The target was a bacterial protein containing a DUF1330 domain.

Target sequence: MTAHVSVQIRIKDRAKLKEYASQAPATVAAHGGRFIVRGNVTEVLSGNADLDVVAMIEFPDAETARRWYNSAEYQALIPIREQGADMVFALVEMP

The site combined a helical stretch of the target, a short glycine loop and several strands, presenting hydrophobic side chains alongside basic ones. The starting design was a helical minibinder of 64 residues.

Starting sequence: VSKEELMTLQARAMWFGIATEDEELEEEAYEIAERLLKAIEDGSESEEALKELVKEAKELLKKQ

A model of the two together, with the target as the first chain:
């Protein structure tokens, strides 16, 4: 069953985010991931959130999504990722 | 053009659009990312059309 990773993004430092953005995409593609949804947050309709962007990445299955996130090549990017943005990653599986 | 190259460029165009401050580049990035996604899913594009799309994506990515 295909699996999805939702990403909620609050941008802090665009220069650092660009550095992350120059490297992270290749790690996603190497694990068969592709971006299927993105959007700028124009209004938070409910809840207490400060978000700029929401995205969704599709992977072949949840095991693959986990391997990507925990891979050495992706994990190495987390320090620069955290300097560039606050991101929440959620793994979504269909029953 | 390989599917892996299309997927890499699709992800790069997406993140280029997320990271840029330029509204026009943001719109261009998302348009290119959508065309790349459709090419990945559809598979009916000619090799010539795919090469042109790849060229457009690479030109976008040089603008940062």
């Amino acid at each position: 069953m295909t699996a999805h990773v939702s990403v909620q993004i609050r941008i802090k430092d665009r220069a650092k985010l660009k550095e992350y953005a120059s490297q992270a995409p290749a790690t996603v593609a190497a694990h068969g991931g592709r971006f299927i949804v993105r959007g700028n947050v124009t209004e938070v309709l409910s809840g207490n959130a400060d978000l700029d962007v929401v995205a969704m990445i599709e992977f072949p299955d949840a095991e693959t999504a986990r391997r990507w996130y925990n891979s050495a090549e992706y994990q190495a990017l987390i320090p620069i990722r955290e300097q560039g943005a606050d991101m929440v990653f959620a793994l979504v599986e269909m029953p | 053009v390989s599917k892996e190259e299309l997927m890499t460029l699709q992800a790069r165009a997406m993140w280029f659009g997320i990271a840029t401050e330029d509204e026009e580049l943001e719109e261009e990035a998302y348009e290119i990312a959508e065309r790349l996604l459709k090419a990945i899913e559809d598979g009916s594009e000619s090799e010539e059309a795919l090469k042109e799309l790849v060229k457009e994506a690479k030109e976008l990515l040089k603008k940062q």

The binder's first helix supplied most of the interface. Its W15 lay among target I9, Y20, A21, P25, F35 and M87, while its Q10, A11 and M14 gathered around target F35. The following loop met target R14, and the second helix ran past target N40, R38 and R34.

All structures and effects on binding were computational predictions, not measurements. Each variant was made from, and compared with, the best design so far, termed the template.

## Variant 1: T8F

In predicted binding, T8F looked like a neutral change. Binder T8, on the first helix, had only grazed target P25 and A29, whereas phenylalanine rested against target A26. The added hydrophobic contact apparently counted for little, and the starting design remained the template.

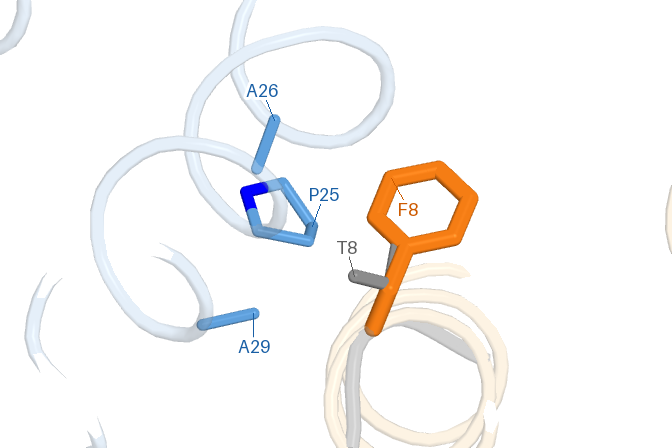
Binder substitution T8F, with the old side chain in gray, the new one in orange, and target P25, A26 and A29 in blue. Here and below, any dashes link polar atoms that lie close in one sampled model; the discussion ignores those that don't recur across predictions.

## Variant 2: Q10M

Against the target, Q10M made for a far worse predicted binder. Binder Q10, on the first helix, had lain against target F35 and hydrogen-bonded to its backbone, but the variant could not be placed reliably. Methionine has a similar length without the amide, which suggested that the hydrogen bond mattered.

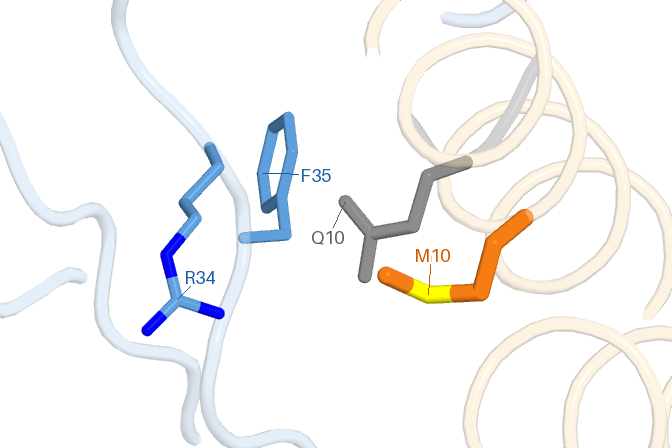
Binder substitution Q10M beside target R34 and F35.

## Variant 3: K38N

With K38N in place, the binder was predicted to match the template. Neither lysine nor asparagine at this second-helix position kept a stable contact with the target, which probably explained why removing the charge made little difference.

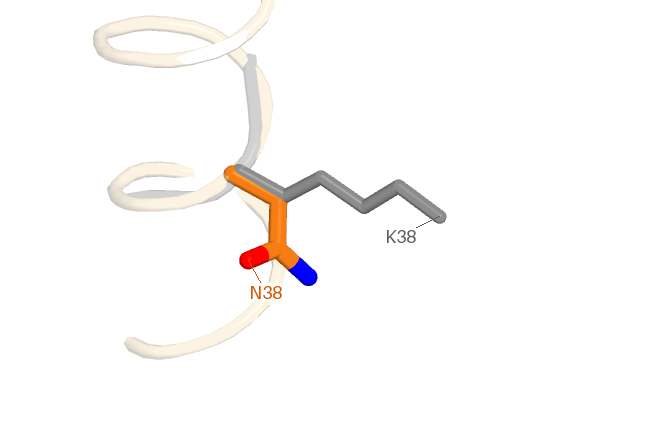
Binder substitution K38N, with no target residue near enough to be drawn.

## Variant 4: A19Q

The A19Q variant looked like a step backward in modelled binding. Binder A19, at the end of the first helix, had touched target L17 and K18 and formed a backbone hydrogen bond to target R14. With glutamine the arrangement of the complex was uncertain, so no particular contact could be blamed.

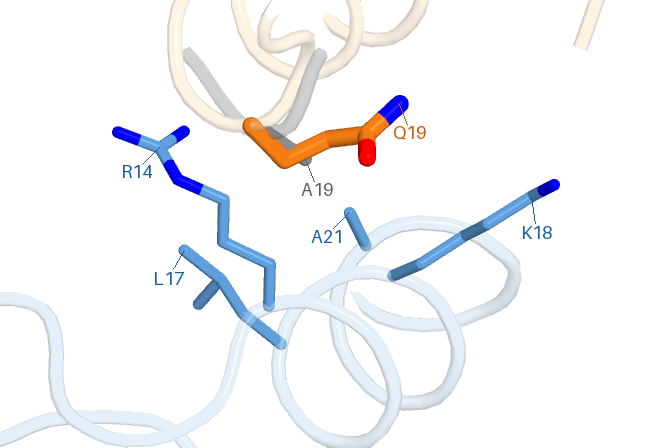
Binder substitution A19Q among target R14, L17, K18 and A21.

## Variant 5: L37I

L37I yielded a binder expected to hold the target less well. Binder L37, on the second helix, had leaned on target R34, and the variant settled into no dependable binding mode. Since isoleucine is equally large but branches nearer the backbone, side-chain shape or helix preference may have been responsible.

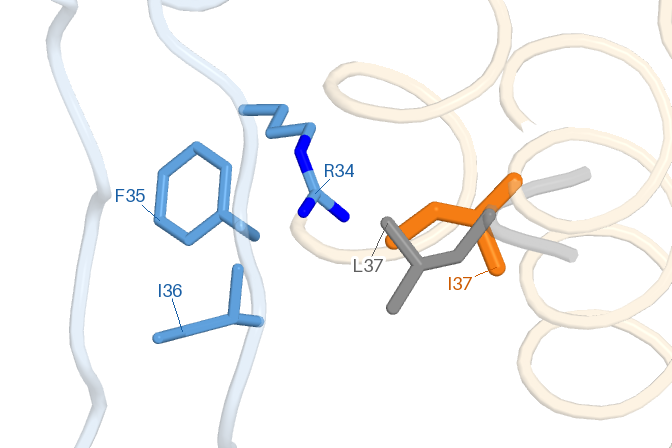
Binder substitution L37I near target R34, F35 and I36.

## Variant 6: E21W

Carrying E21W, the binder was predicted to underperform the template. Binder E21, in the loop between the helices, had lain alongside target R14, whereas the contacts of tryptophan could not be established. A bulky, neutral ring plausibly suited this basic patch less well than a flexible acid.

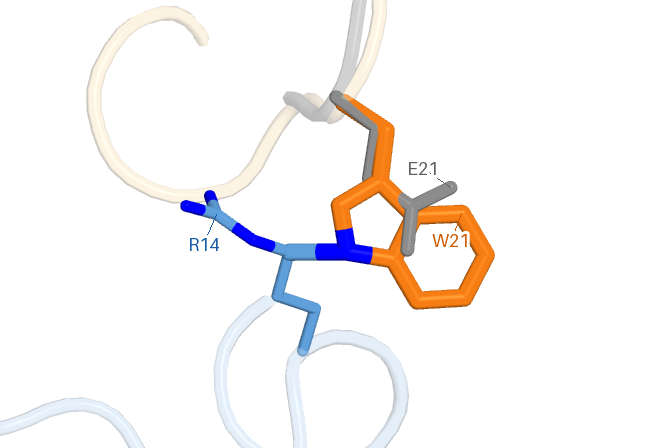
Binder substitution E21W next to target R14.

## Variant 7: E4D

E4D appeared to leave computed binding much as it was. Binder E4, early in the first helix, had just brushed target A30, and the shorter aspartate made no lasting contact. That marginal touch seemed dispensable.

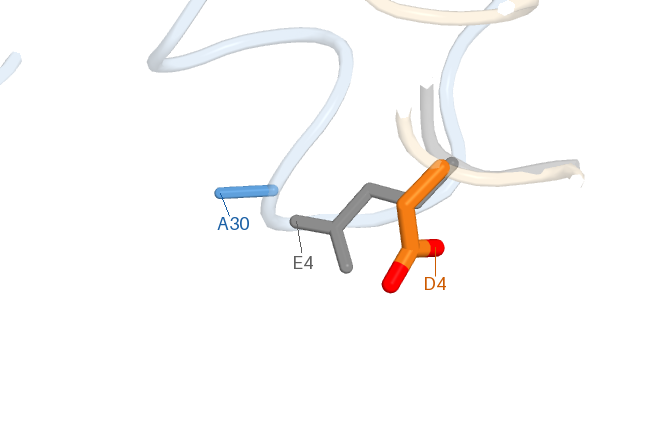
Binder substitution E4D near target A30.

## Variant 8: Q10R

Against the target, Q10R produced a much poorer binder in the prediction. The hydrogen bond from binder Q10 to the backbone of target F35 gave way to a poorly defined complex. Arginine can donate hydrogen bonds, but its length and its positive charge near target R34 probably made it a poor replacement for the amide.

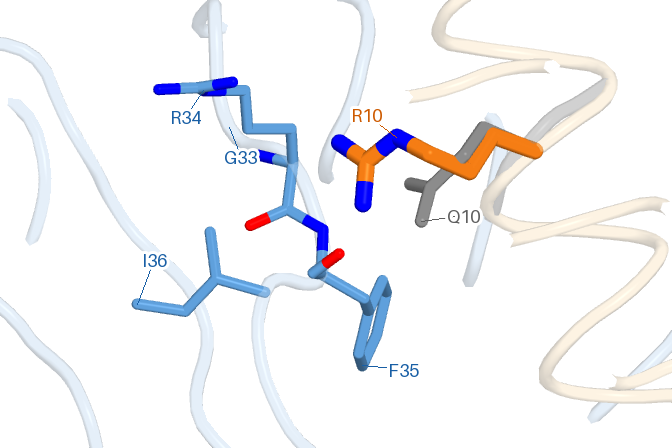
Binder substitution Q10R, laid onto the template's pose, with target G33, R34, F35 and I36.

## Variant 9: Y30H

With Y30H, modelled binding stayed level with that of the template. Binder Y30, on the second helix, had rested on target R38. Histidine held no consistent contact, while the backbone of binder G17 gained a hydrogen bond to that arginine. Either the changes offset each other or the tyrosine contributed little.

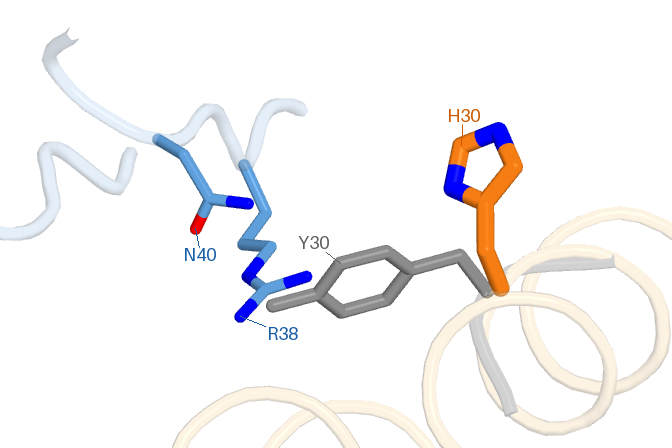
Binder substitution Y30H near target R38 and N40.

## Variant 10: Q10V

Q10V looked like a large step backward in predicted affinity. Valine has no side-chain group that could hydrogen-bond to the backbone of target F35, and no trustworthy placement emerged. Flexible hydrophobic, basic and branched replacements had now all fared badly, pointing to a need for both the reach and the amide of glutamine.

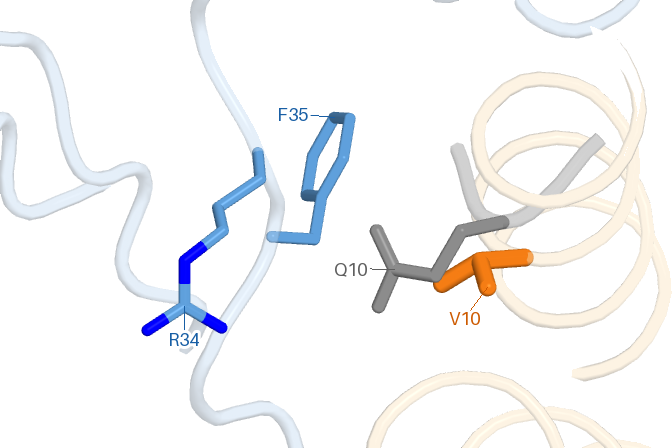
Binder substitution Q10V beside target R34 and F35.

## Variant 11: A19E

A19E made for a binder of essentially unchanged predicted strength. Binder E19 kept the backbone hydrogen bond to target R14 and the contact with target K18, gave up target L17, and added a hydrogen bond to the K18 backbone. Elsewhere, binder M7 reached target A29 and the backbone of binder Q64 bonded to target K18, while binder T20 lost its bond to target R14.

Because glutamate was tolerated where glutamine was not, size alone could not explain this position. The negative charge may have compensated for extra bulk among basic neighbours.

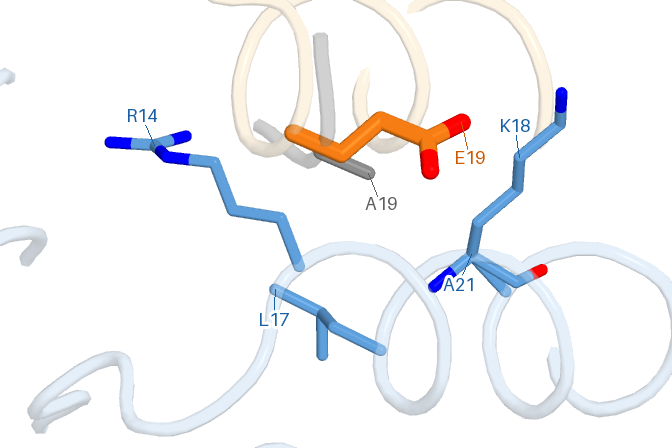
Binder substitution A19E among target R14, L17, K18 and A21.

## Variant 12: R12A

With R12A in place, the binder was expected to perform about as well as the template. Alanine at this first-helix position touched target P25 just as arginine had, implying that the long, charged side chain was unnecessary. The template was still the starting design.

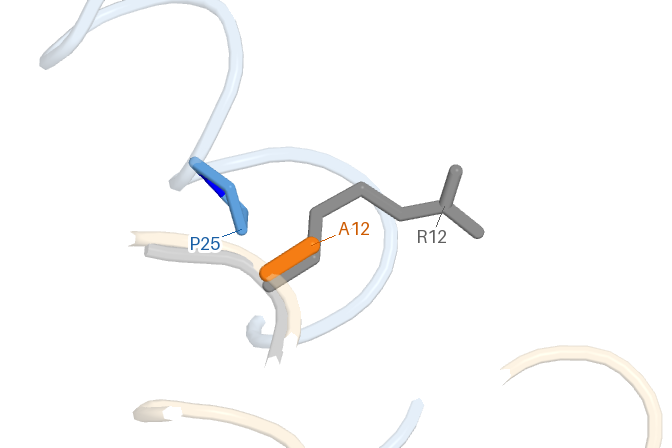
Binder substitution R12A against target P25.

## Variant 13: E26D

The E26D variant looked like a large improvement in predicted binding. Binder E26, on the second helix, had hydrogen-bonded to target N40. Aspartate kept that bond and added a salt bridge to target R38, while binder E21 gained a salt bridge to target K18. Shortening the side chain by one methylene apparently placed the same charge where it could engage both R38 and N40. This variant became the template.

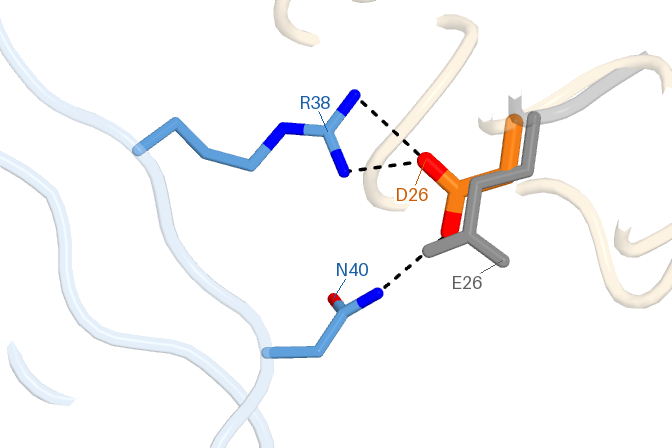
Binder substitution E26D with target R38 and N40.

## Variant 14: L37I

On the E26D template, L37I again made for a worse predicted binder. Leucine and isoleucine both contacted target R34 and I36, but the distant salt bridge between binder E21 and target K18 disappeared. The local contacts did not explain the decline, although its recurrence supported a preference for leucine.

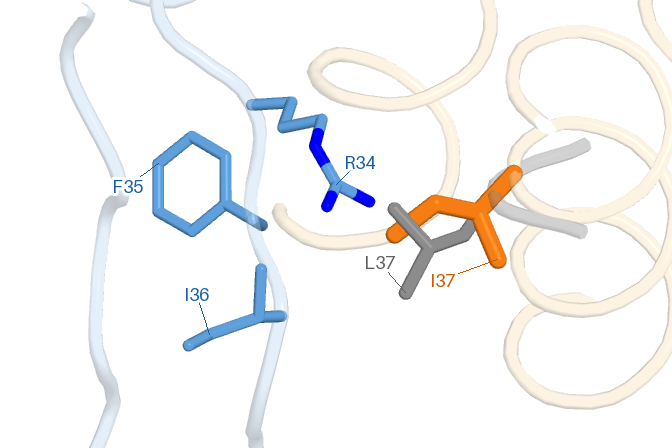
Binder substitution L37I with target R34, F35 and I36.

## Variant 15: M14V

With M14V added, the binder was predicted to outbind the template by a wide margin. Valine on the first helix met target F35 and R38, as methionine had, while binder Y30 lost its contact with target R38. These contacts did not account for the gain, though a compact, less flexible side chain may have fitted better between the ring and the arginine. E26D/M14V was carried forward as the template.

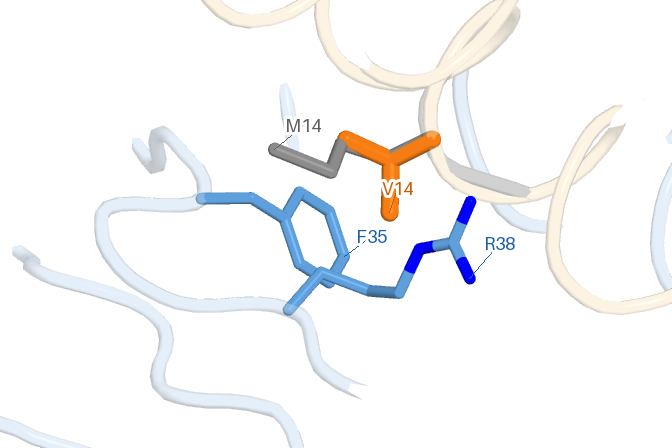
Binder substitution M14V beside target F35 and R38.

## Variant 16: M7E

M7E amounted to an even trade in computed binding. Binder M7, on the first helix, had covered target G32 and G33, whereas glutamate touched target A29 and G32 and formed a salt bridge with target R34. Binder E41 lost its own bridge to that arginine and lay near the like-charged target E58. In addition, binder K3 came close to the like charge of target R34, binder I40 gained contact with R34, and binder I18 parted from target I9. The new ion pair seemed largely to replace an existing one, and it was not adopted.

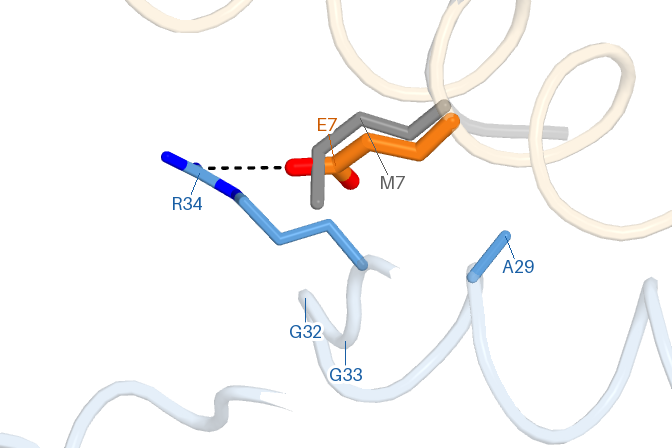
Binder substitution M7E near target A29, G32, G33 and R34.

## Variant 17: D26N

Against the target, D26N gave a far weaker modelled binder. Asparagine lost both the salt bridge to target R38 and the hydrogen bond to target N40, which it now only skimmed. Target R38 also lost contact with binder I18 and regained it with binder Y30. Because asparagine closely matches aspartate in size, the result implicated the charge, while the earlier comparison with glutamate indicated that length mattered too.

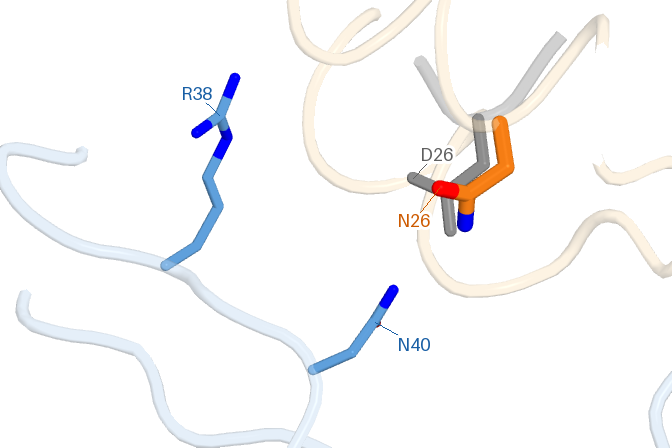
Binder substitution D26N with target R38 and N40.

## Variant 18: A11I

With A11I in place, predicted binding fell short of the template's. Binder A11, on the first helix, had sat against target P25 and F35, and isoleucine extended these contacts to target V28, A29 and R34. However, binder W15 lost target P25, binder I18 lost target I9, and binder E41 approached the like-charged target E58. The larger side chain probably wedged the helix away from the site, gaining contacts at its neighbours' expense.

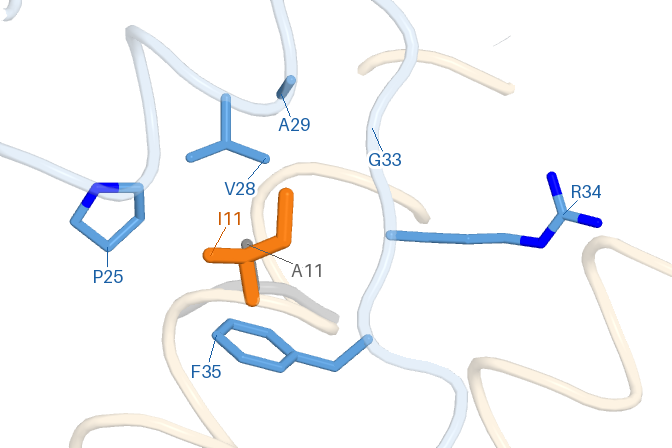
Binder substitution A11I among target P25, V28, A29, G33, R34 and F35.

## Variant 19: E41T

E41T looked like neither a gain nor a loss in expected affinity. The salt bridge from binder E41, on the second helix, to target R34 became a hydrogen bond from threonine. A neutral polar partner appeared sufficient for this arginine, and the template was left unchanged.

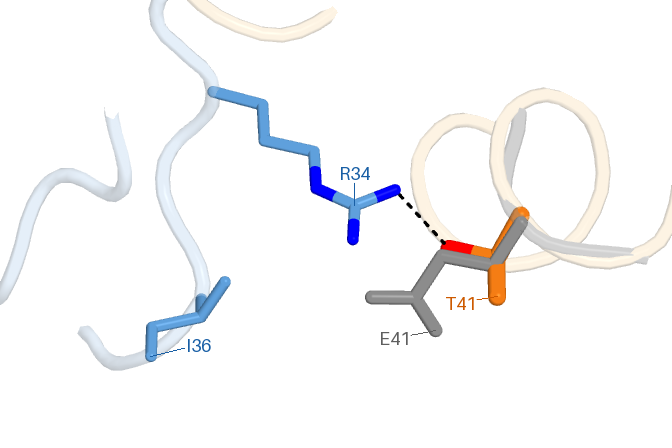
Binder substitution E41T near target R34 and I36.

## The resulting design and the target's preferences

The best design overall was M14V/E26D, which had a confidently modelled interface and was predicted to bind far better than the starting design.

Final sequence: VSKEELMTLQARAVWFGIATEDEELDEEAYEIAERLLKAIEDGSESEEALKELVKEAKELLKKQ

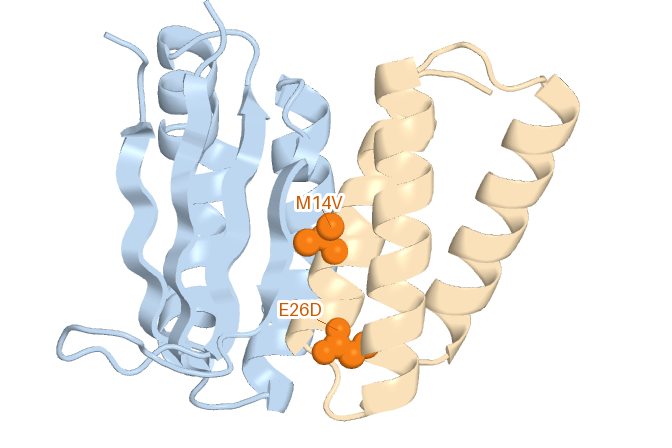
The whole final complex, with the target in pale blue, the binder in pale orange, and the side chains changed by M14V/E26D as orange spheres.

The predictions favoured a first helix seated closely around target F35. This called for glutamine at binder position 10 to hydrogen-bond to the target backbone, a small alanine at 11, and a compact valine in preference to methionine at 14. Binder W15 and I18 occupied the adjoining hydrophobic surface, but neither was substituted, so their importance was inferred from structure alone.

On the second helix, the predictions favoured a short acid at binder position 26 to engage target R38 and N40, and leucine at 37 against target R34. Near target R14 and K18, they favoured glutamate over tryptophan at binder position 21 and accepted alanine or glutamate at 19. Binder positions 4, 7, 8, 12, 30, 38 and 41 each tolerated the one replacement tried.

The changes to avoid in the binder, on this computed evidence, were replacing Q10, neutralising or lengthening D26, and introducing isoleucine at 11 or 37, glutamine at 19 or tryptophan at 21. Added bulk brought no predicted benefit, whereas both gains came from shorter side chains that kept the chemical character of their positions.